# Substitutions in a minibinder against a Hymenobacter lipocalin-like protein

Target, a lipocalin-like protein from Hymenobacter: MKRTSLLPVLLGLAAGLSSCEKNEELPENIQWLTAKNWRMSANVTTFVYATGNARRDVDNYSVSPACDLDDFWQFAPDHALRIDEGASKCEAAAPQVNLAQWQLDAANHTLSVIGSSVRTYELLELTASTLKFKQDNGLSPLDGAPYYTTYTFTSF

Starting binder: SKTIEELLEEVEKLVPILEKNIEIVEEIEEEGDEGLEEQIEIAIKLIDEILYNLSQIFLRLKRQNQ

No binding was measured here; every structure and outcome is a prediction.

## R60->I and K62->T

On the binder's second helix, R60 lay against target V63, and K62 hydrogen-bonded to target Y147. For the complex, R60->I with K62->T was predicted to be a strongly affinity-reducing change. The mutant had no reliable pose. Shorter, beta-branched side chains may have lost reach or strained the helix. The starting binder remained the incumbent, the best design so far.

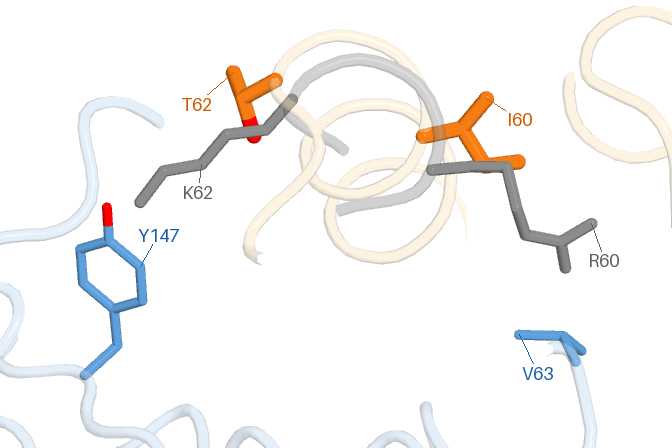
R60->I and K62->T near target V63 and Y147, with old side chains gray, new ones orange and target residues blue. Here and below, any dashes link polar atoms that lie close in one sampled model; a bond that most other predictions lack is treated as absent in the text.

## I28->L, D48->V and F58->Y

Binder I28, in the first helix, made no lasting target contact. In the second, D48 hydrogen-bonded to target T51, and F58 packed against target F47, P141 and Y147. The mutant was classified as affinity-enhancing in the prediction and became the incumbent.

V48 nestled against target Y49, T51 and A54, Y58 kept P141 and Y147, and L28 stayed off the interface. Valine plausibly suited this largely nonpolar patch better than a carboxylate, which is costly to bury, but no substitution was tested alone.

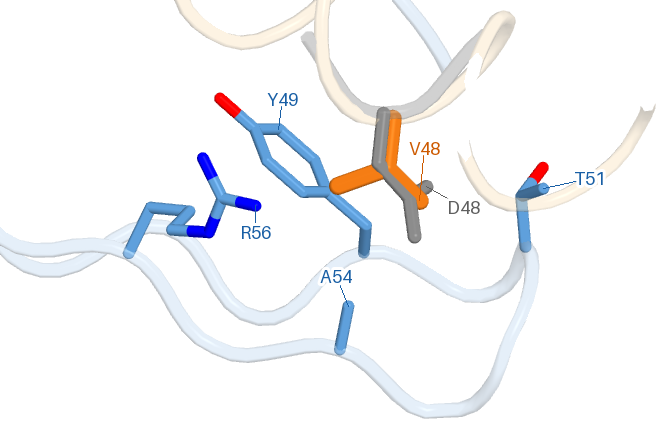
D48->V beside target Y49, T51, A54 and R56.

## L18->A, K20->E and R63->A

Binder L18 and K20, in the first helix, had no steady target partners, while R63 formed a salt bridge with target D68. With these substitutions, predicted affinity fell steeply, and the incumbent stayed. No dependable pose emerged, so the lost bridge could not be separated from effects on the binder's fold.

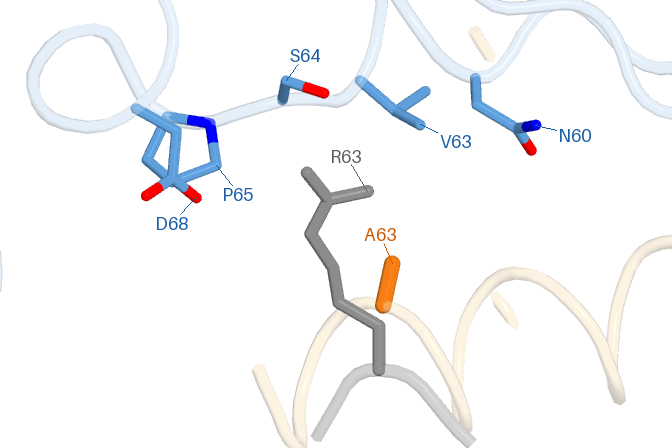
R63->A overlaid on the earlier pose, near target V63 and D68.

## E27->K, I40->K and A43->V

None of these binder positions, one in the first helix and two in the second, consistently touched the target. Per the model, the substitutions probably lowered affinity greatly, and they were discarded. The placement became uncertain, which lost contacts could not explain; the two helices may have packed less well together.

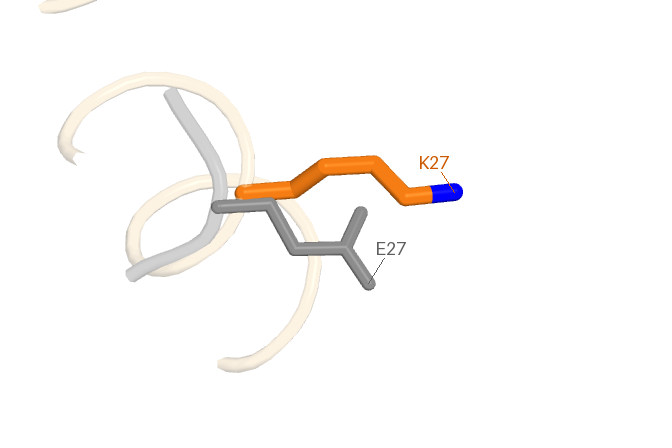
E27->K overlaid on the earlier pose, with no target residue nearby.

## L51->I, Y52->M and R63->S

Binder L51 and Y52 both made backbone hydrogen bonds to target Y49. L51 also packed against that ring, and Y52 lay across target R56 and V58 while hydrogen-bonding to the D57 backbone. Binder R63 paired with target D68.

The mutant was predicted to engage the target far less strongly than the incumbent did, and had no settled pose. Methionine lacks tyrosine's ring and hydroxyl, one possible cause among the three changes.

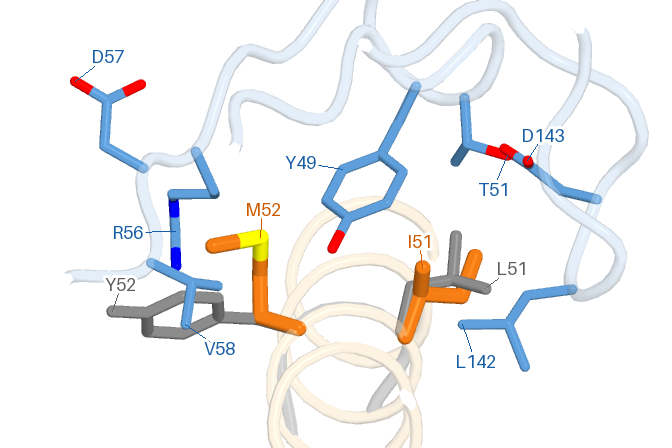
Y52->M and L51->I overlaid on the earlier pose, near target Y49, R56, D57 and V58.

## I44->N, Y52->Q and S55->L

Binder I44 rested on target T51, Y52 spanned target R56 to V58, and S55 touched target F47 while hydrogen-bonding to Y49. This combination was computed to be severely affinity-reducing and was dropped. No trustworthy pose remained. Polar replacements may have weakened the packing, and leucine may have crowded the serine's site between two aromatic rings.

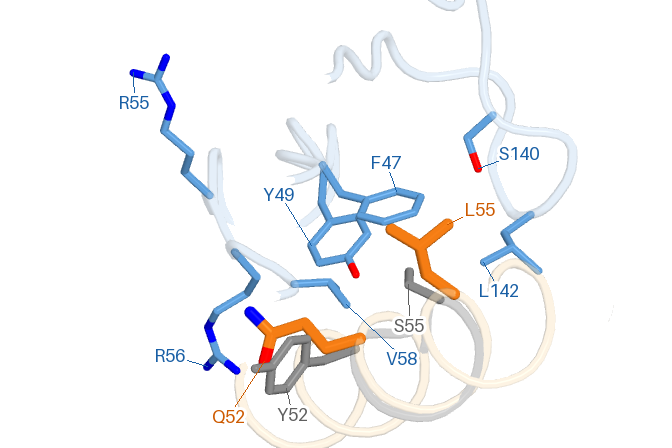
Y52->Q and S55->L overlaid on the earlier pose, near target F47, Y49, R56 and V58.

## K62->M and R63->A

Near the end of the incumbent's second helix, K62 only grazed target Y147, and R63 bridged to target D68. The predicted classification was affinity-enhancing, and this mutant became the incumbent.

Neither M62 nor A63 held a target contact, so contacts did not explain the gain, though both residues favor helices. The salt bridge was evidently dispensable, making its loss an unlikely cause of the earlier setbacks.

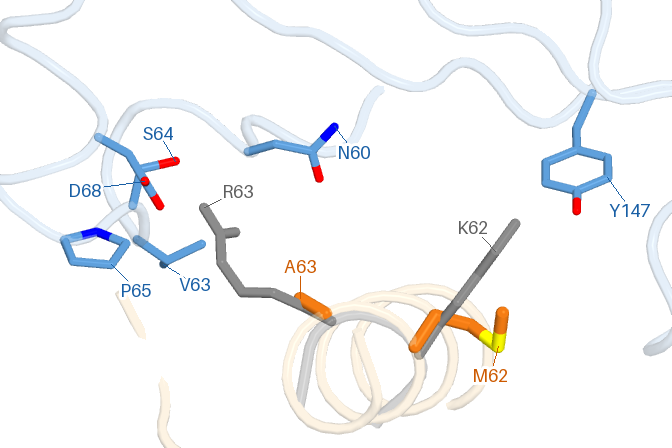
R63->A and K62->M near target D68 and Y147.

## L51->Q and S55->L

Binder L51 and S55, a helical turn apart, both engaged target Y49, and S55 also met target F47. When both were replaced, modelled affinity dropped sharply, and the incumbent was retained.

The binder adopted a different pose, with Q51 packing on and hydrogen-bonding to target Y147 and L55 brushing target Y151. These contacts apparently compensated poorly for the original fit around Y49.

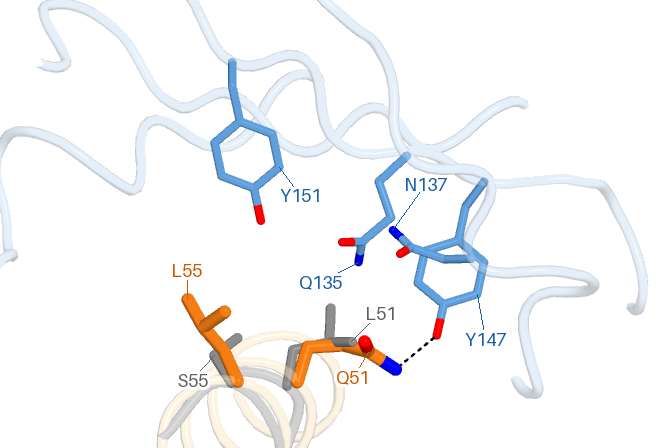
L51->Q and S55->L near target Y147 and Y151, with the old binder overlaid on the new pose.

## E41->Q, A43->V and K45->E

These residues of the binder's second helix all lacked regular target contacts. According to the model, the substitutions probably cost much of the affinity, and they were set aside. The pose was unresolved, and contacts offered no explanation, although A43->V had now appeared in two such mutants.

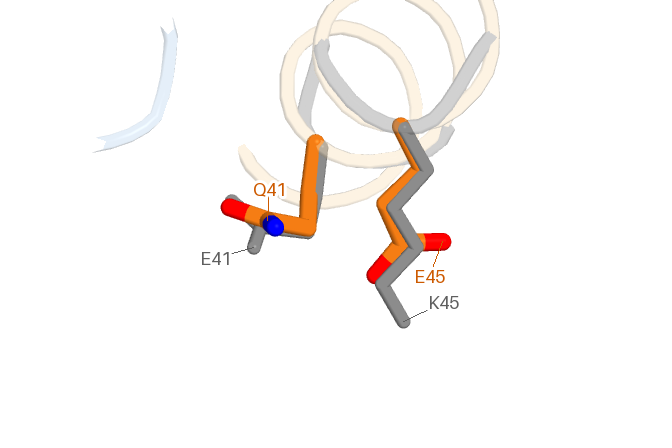
K45->E and E41->Q overlaid on the earlier pose, with no target residue nearby.

## L8->I, L18->A and K45->E

Binder L8 and L18, in the first helix, and K45, in the second, had no persistent target partners. The mutant was expected to engage the target about as strongly as the incumbent, which stayed. The new residues also remained off the interface. L18->A and K45->E thus seemed tolerable, shifting suspicion to the substitutions that had accompanied them before.

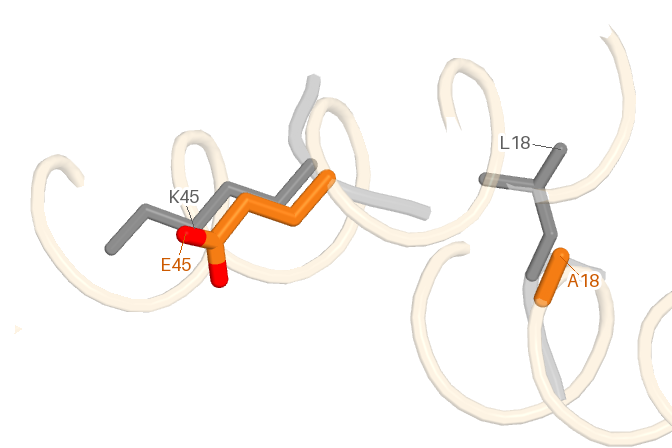
K45->E and L18->A, with no target residue nearby.

## L8->I, V25->A and E41->Q

Binder L8, V25 and E41 likewise made no stable contact with the target. This set was predicted to be roughly affinity-neutral and was not carried forward. No contacts appeared, consistent with modest changes away from the interface.

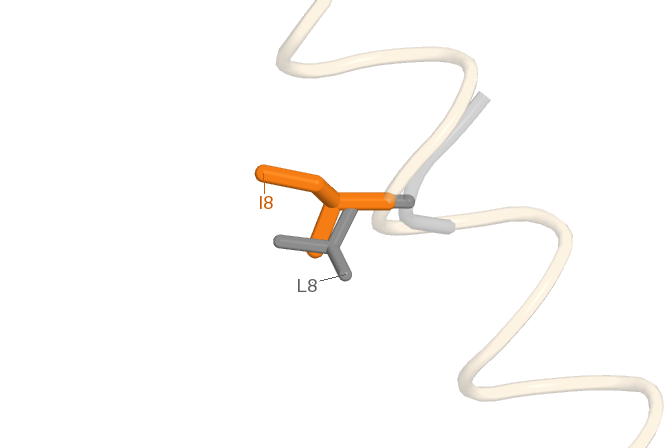
L8->I, with no target residue nearby.

## V48->A, L51->Y and L54->I

Binder V48 covered target Y49, T51 and A54, L51 sat against target Y49, and L54 met target loop residue L142. The mutant was classed as strongly affinity-reducing in the model and was not kept. It had no credible pose. Shrinking, enlarging and rebranching neighboring side chains probably spoiled a closely fitted hydrophobic surface.

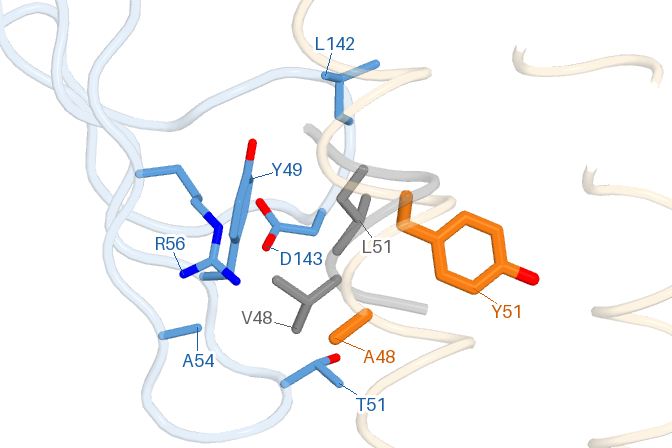
V48->A and L51->Y overlaid on the earlier pose, near target Y49, T51, A54 and L142.

## L18->A and A43->V

Neither binder L18 nor A43 steadily touched the target. With this pair, computed affinity plunged, and the incumbent stood. The binder found no definite placement. Because L18->A had been tolerated elsewhere, A43->V was the likelier cause: valine is bulkier and less helix-friendly than alanine, and may have disturbed the fold.

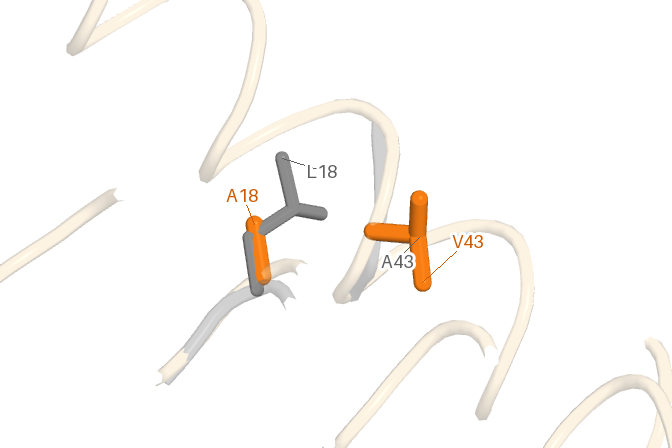
L18->A and A43->V overlaid on the earlier pose, with no target residue nearby.

## V48->R, E49->Q and S55->A

Binder V48 occupied the patch around target A54, E49 formed a salt bridge with target R56, and S55 hydrogen-bonded to target Y49. Per the model, these substitutions probably lowered affinity drastically, so they were dropped. No reliable pose was found. The mutant gave up two polar interactions and put a positive charge near target R56, any of which could have mattered.

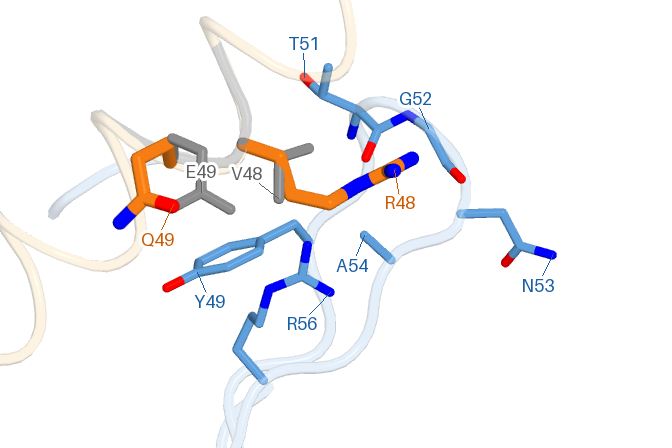
V48->R and E49->Q overlaid on the earlier pose, near target Y49, T51, A54 and R56.

## K20->E and E41->Q

Binder K20 and E41, on different helices, had no consistent target contacts. The mutant was predicted to bind far less strongly than the incumbent, and its placement was uncertain. Contacts did not explain this, but E41->Q had been tolerated before, whereas both K20->E mutants fared badly. Reversing that charge in an already acidic binder may have destabilized it.

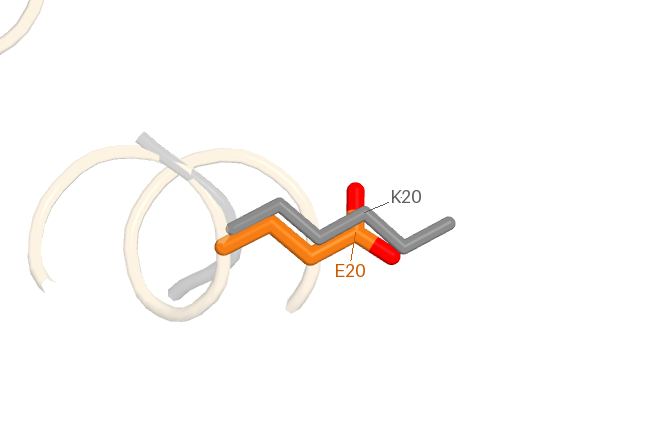
K20->E overlaid on the earlier pose, with no target residue nearby.

## L51->F and Y58->F

Binder L51 packed against target Y49, and Y58 against target P141 and Y147. The pair was computed to be heavily affinity-reducing and was discarded. No firm pose emerged. Since the starting binder had docked with F58, the larger, rigid ring at position 51 was the stronger suspect.

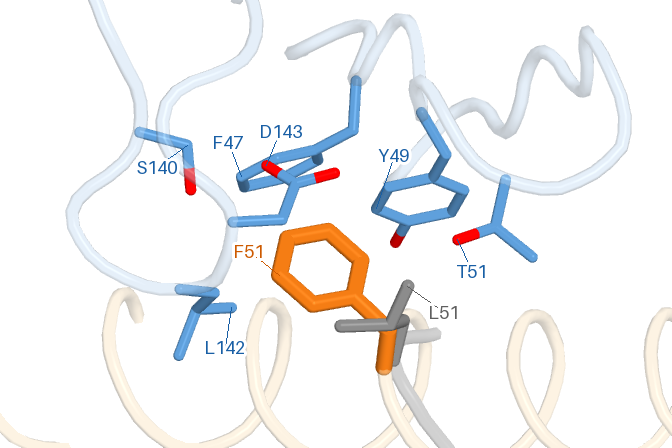
L51->F overlaid on the earlier pose, near target F47, Y49 and L142.

## I44->L, L54->I and Y58->L

Binder I44 touched target T51, while L54 and Y58 together covered target P141, L142 and Y147. The predicted classification was strongly affinity-reducing, leaving the incumbent in place. Although the replacements were hydrophobic, no convincing pose survived, suggesting that side-chain shape, or the ring at position 58, mattered too.

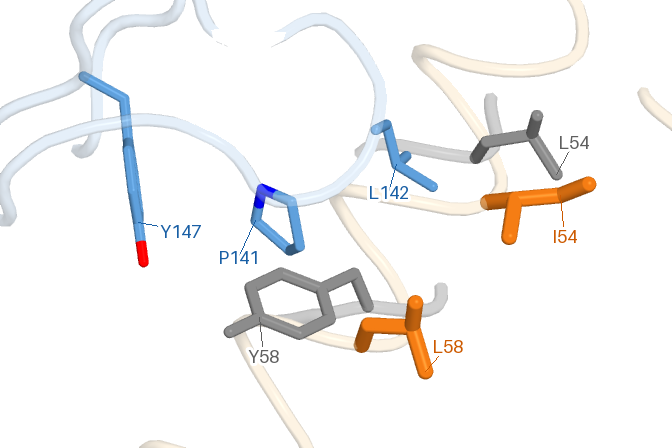
Y58->L and L54->I near target P141, L142 and Y147.

## L51->S, L59->A and R60->F

Binder L51 lay on target Y49, L59 on target T45, F47 and V58, and R60 on target V63. With these substitutions, predicted affinity declined steeply, and the mutant was not adopted. Its pose was indeterminate. Shortening both leucines probably removed much of the packing against the target's strands; the effect of F60 could not be separated.

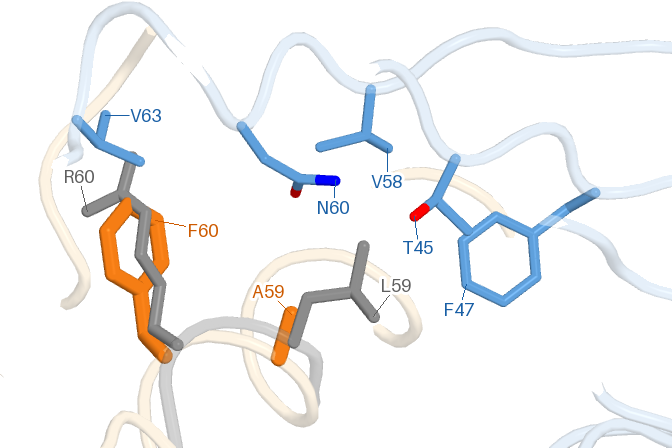
L51->S was accompanied by the two substitutions shown, L59->A and R60->F, overlaid on the earlier pose near target T45, F47, V58 and V63.

## The resulting design

The best design carried I28->L, D48->V, F58->Y, K62->M and R63->A. It was predicted to bind far better than the starting binder, through a confidently modelled interface.

Final binder: SKTIEELLEEVEKLVPILEKNIEIVEELEEEGDEGLEEQIEIAIKLIVEILYNLSQIYLRLMAQNQ

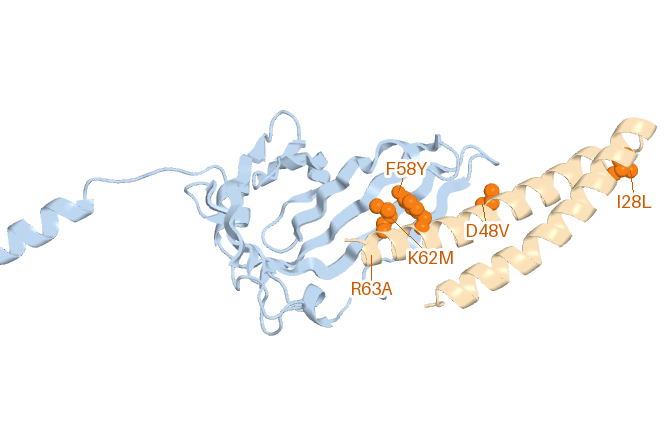
The final complex, with the target pale blue, the binder pale orange and the substituted side chains as orange spheres.

## What this target wants from a binder

The predictions favored a helix laying fitted, mostly hydrophobic side chains across the target's strands and adjoining loops. Binder I44, I47 and V48 gathered around target T51, L51 packed on Y49, L54 and Y58 covered the P141, L142 and Y147 patch, and L59 met T45, F47 and V58. Every mutant replacing L51 fared badly, though always with other changes.

The favored polar contacts came from binder E49 opposite target R56, a small hydroxyl at S55 beside target Y49, and Y52 reaching the target's D57 backbone. Binder Q56 and R60 added packing on target V58 and V63, while positions 62 and 63 needed no charge.

The predictions argued against resizing the central side chains and, by inference, against A43->V and K20->E, which suggested that residues without target contacts could still matter to the helices that present the interface.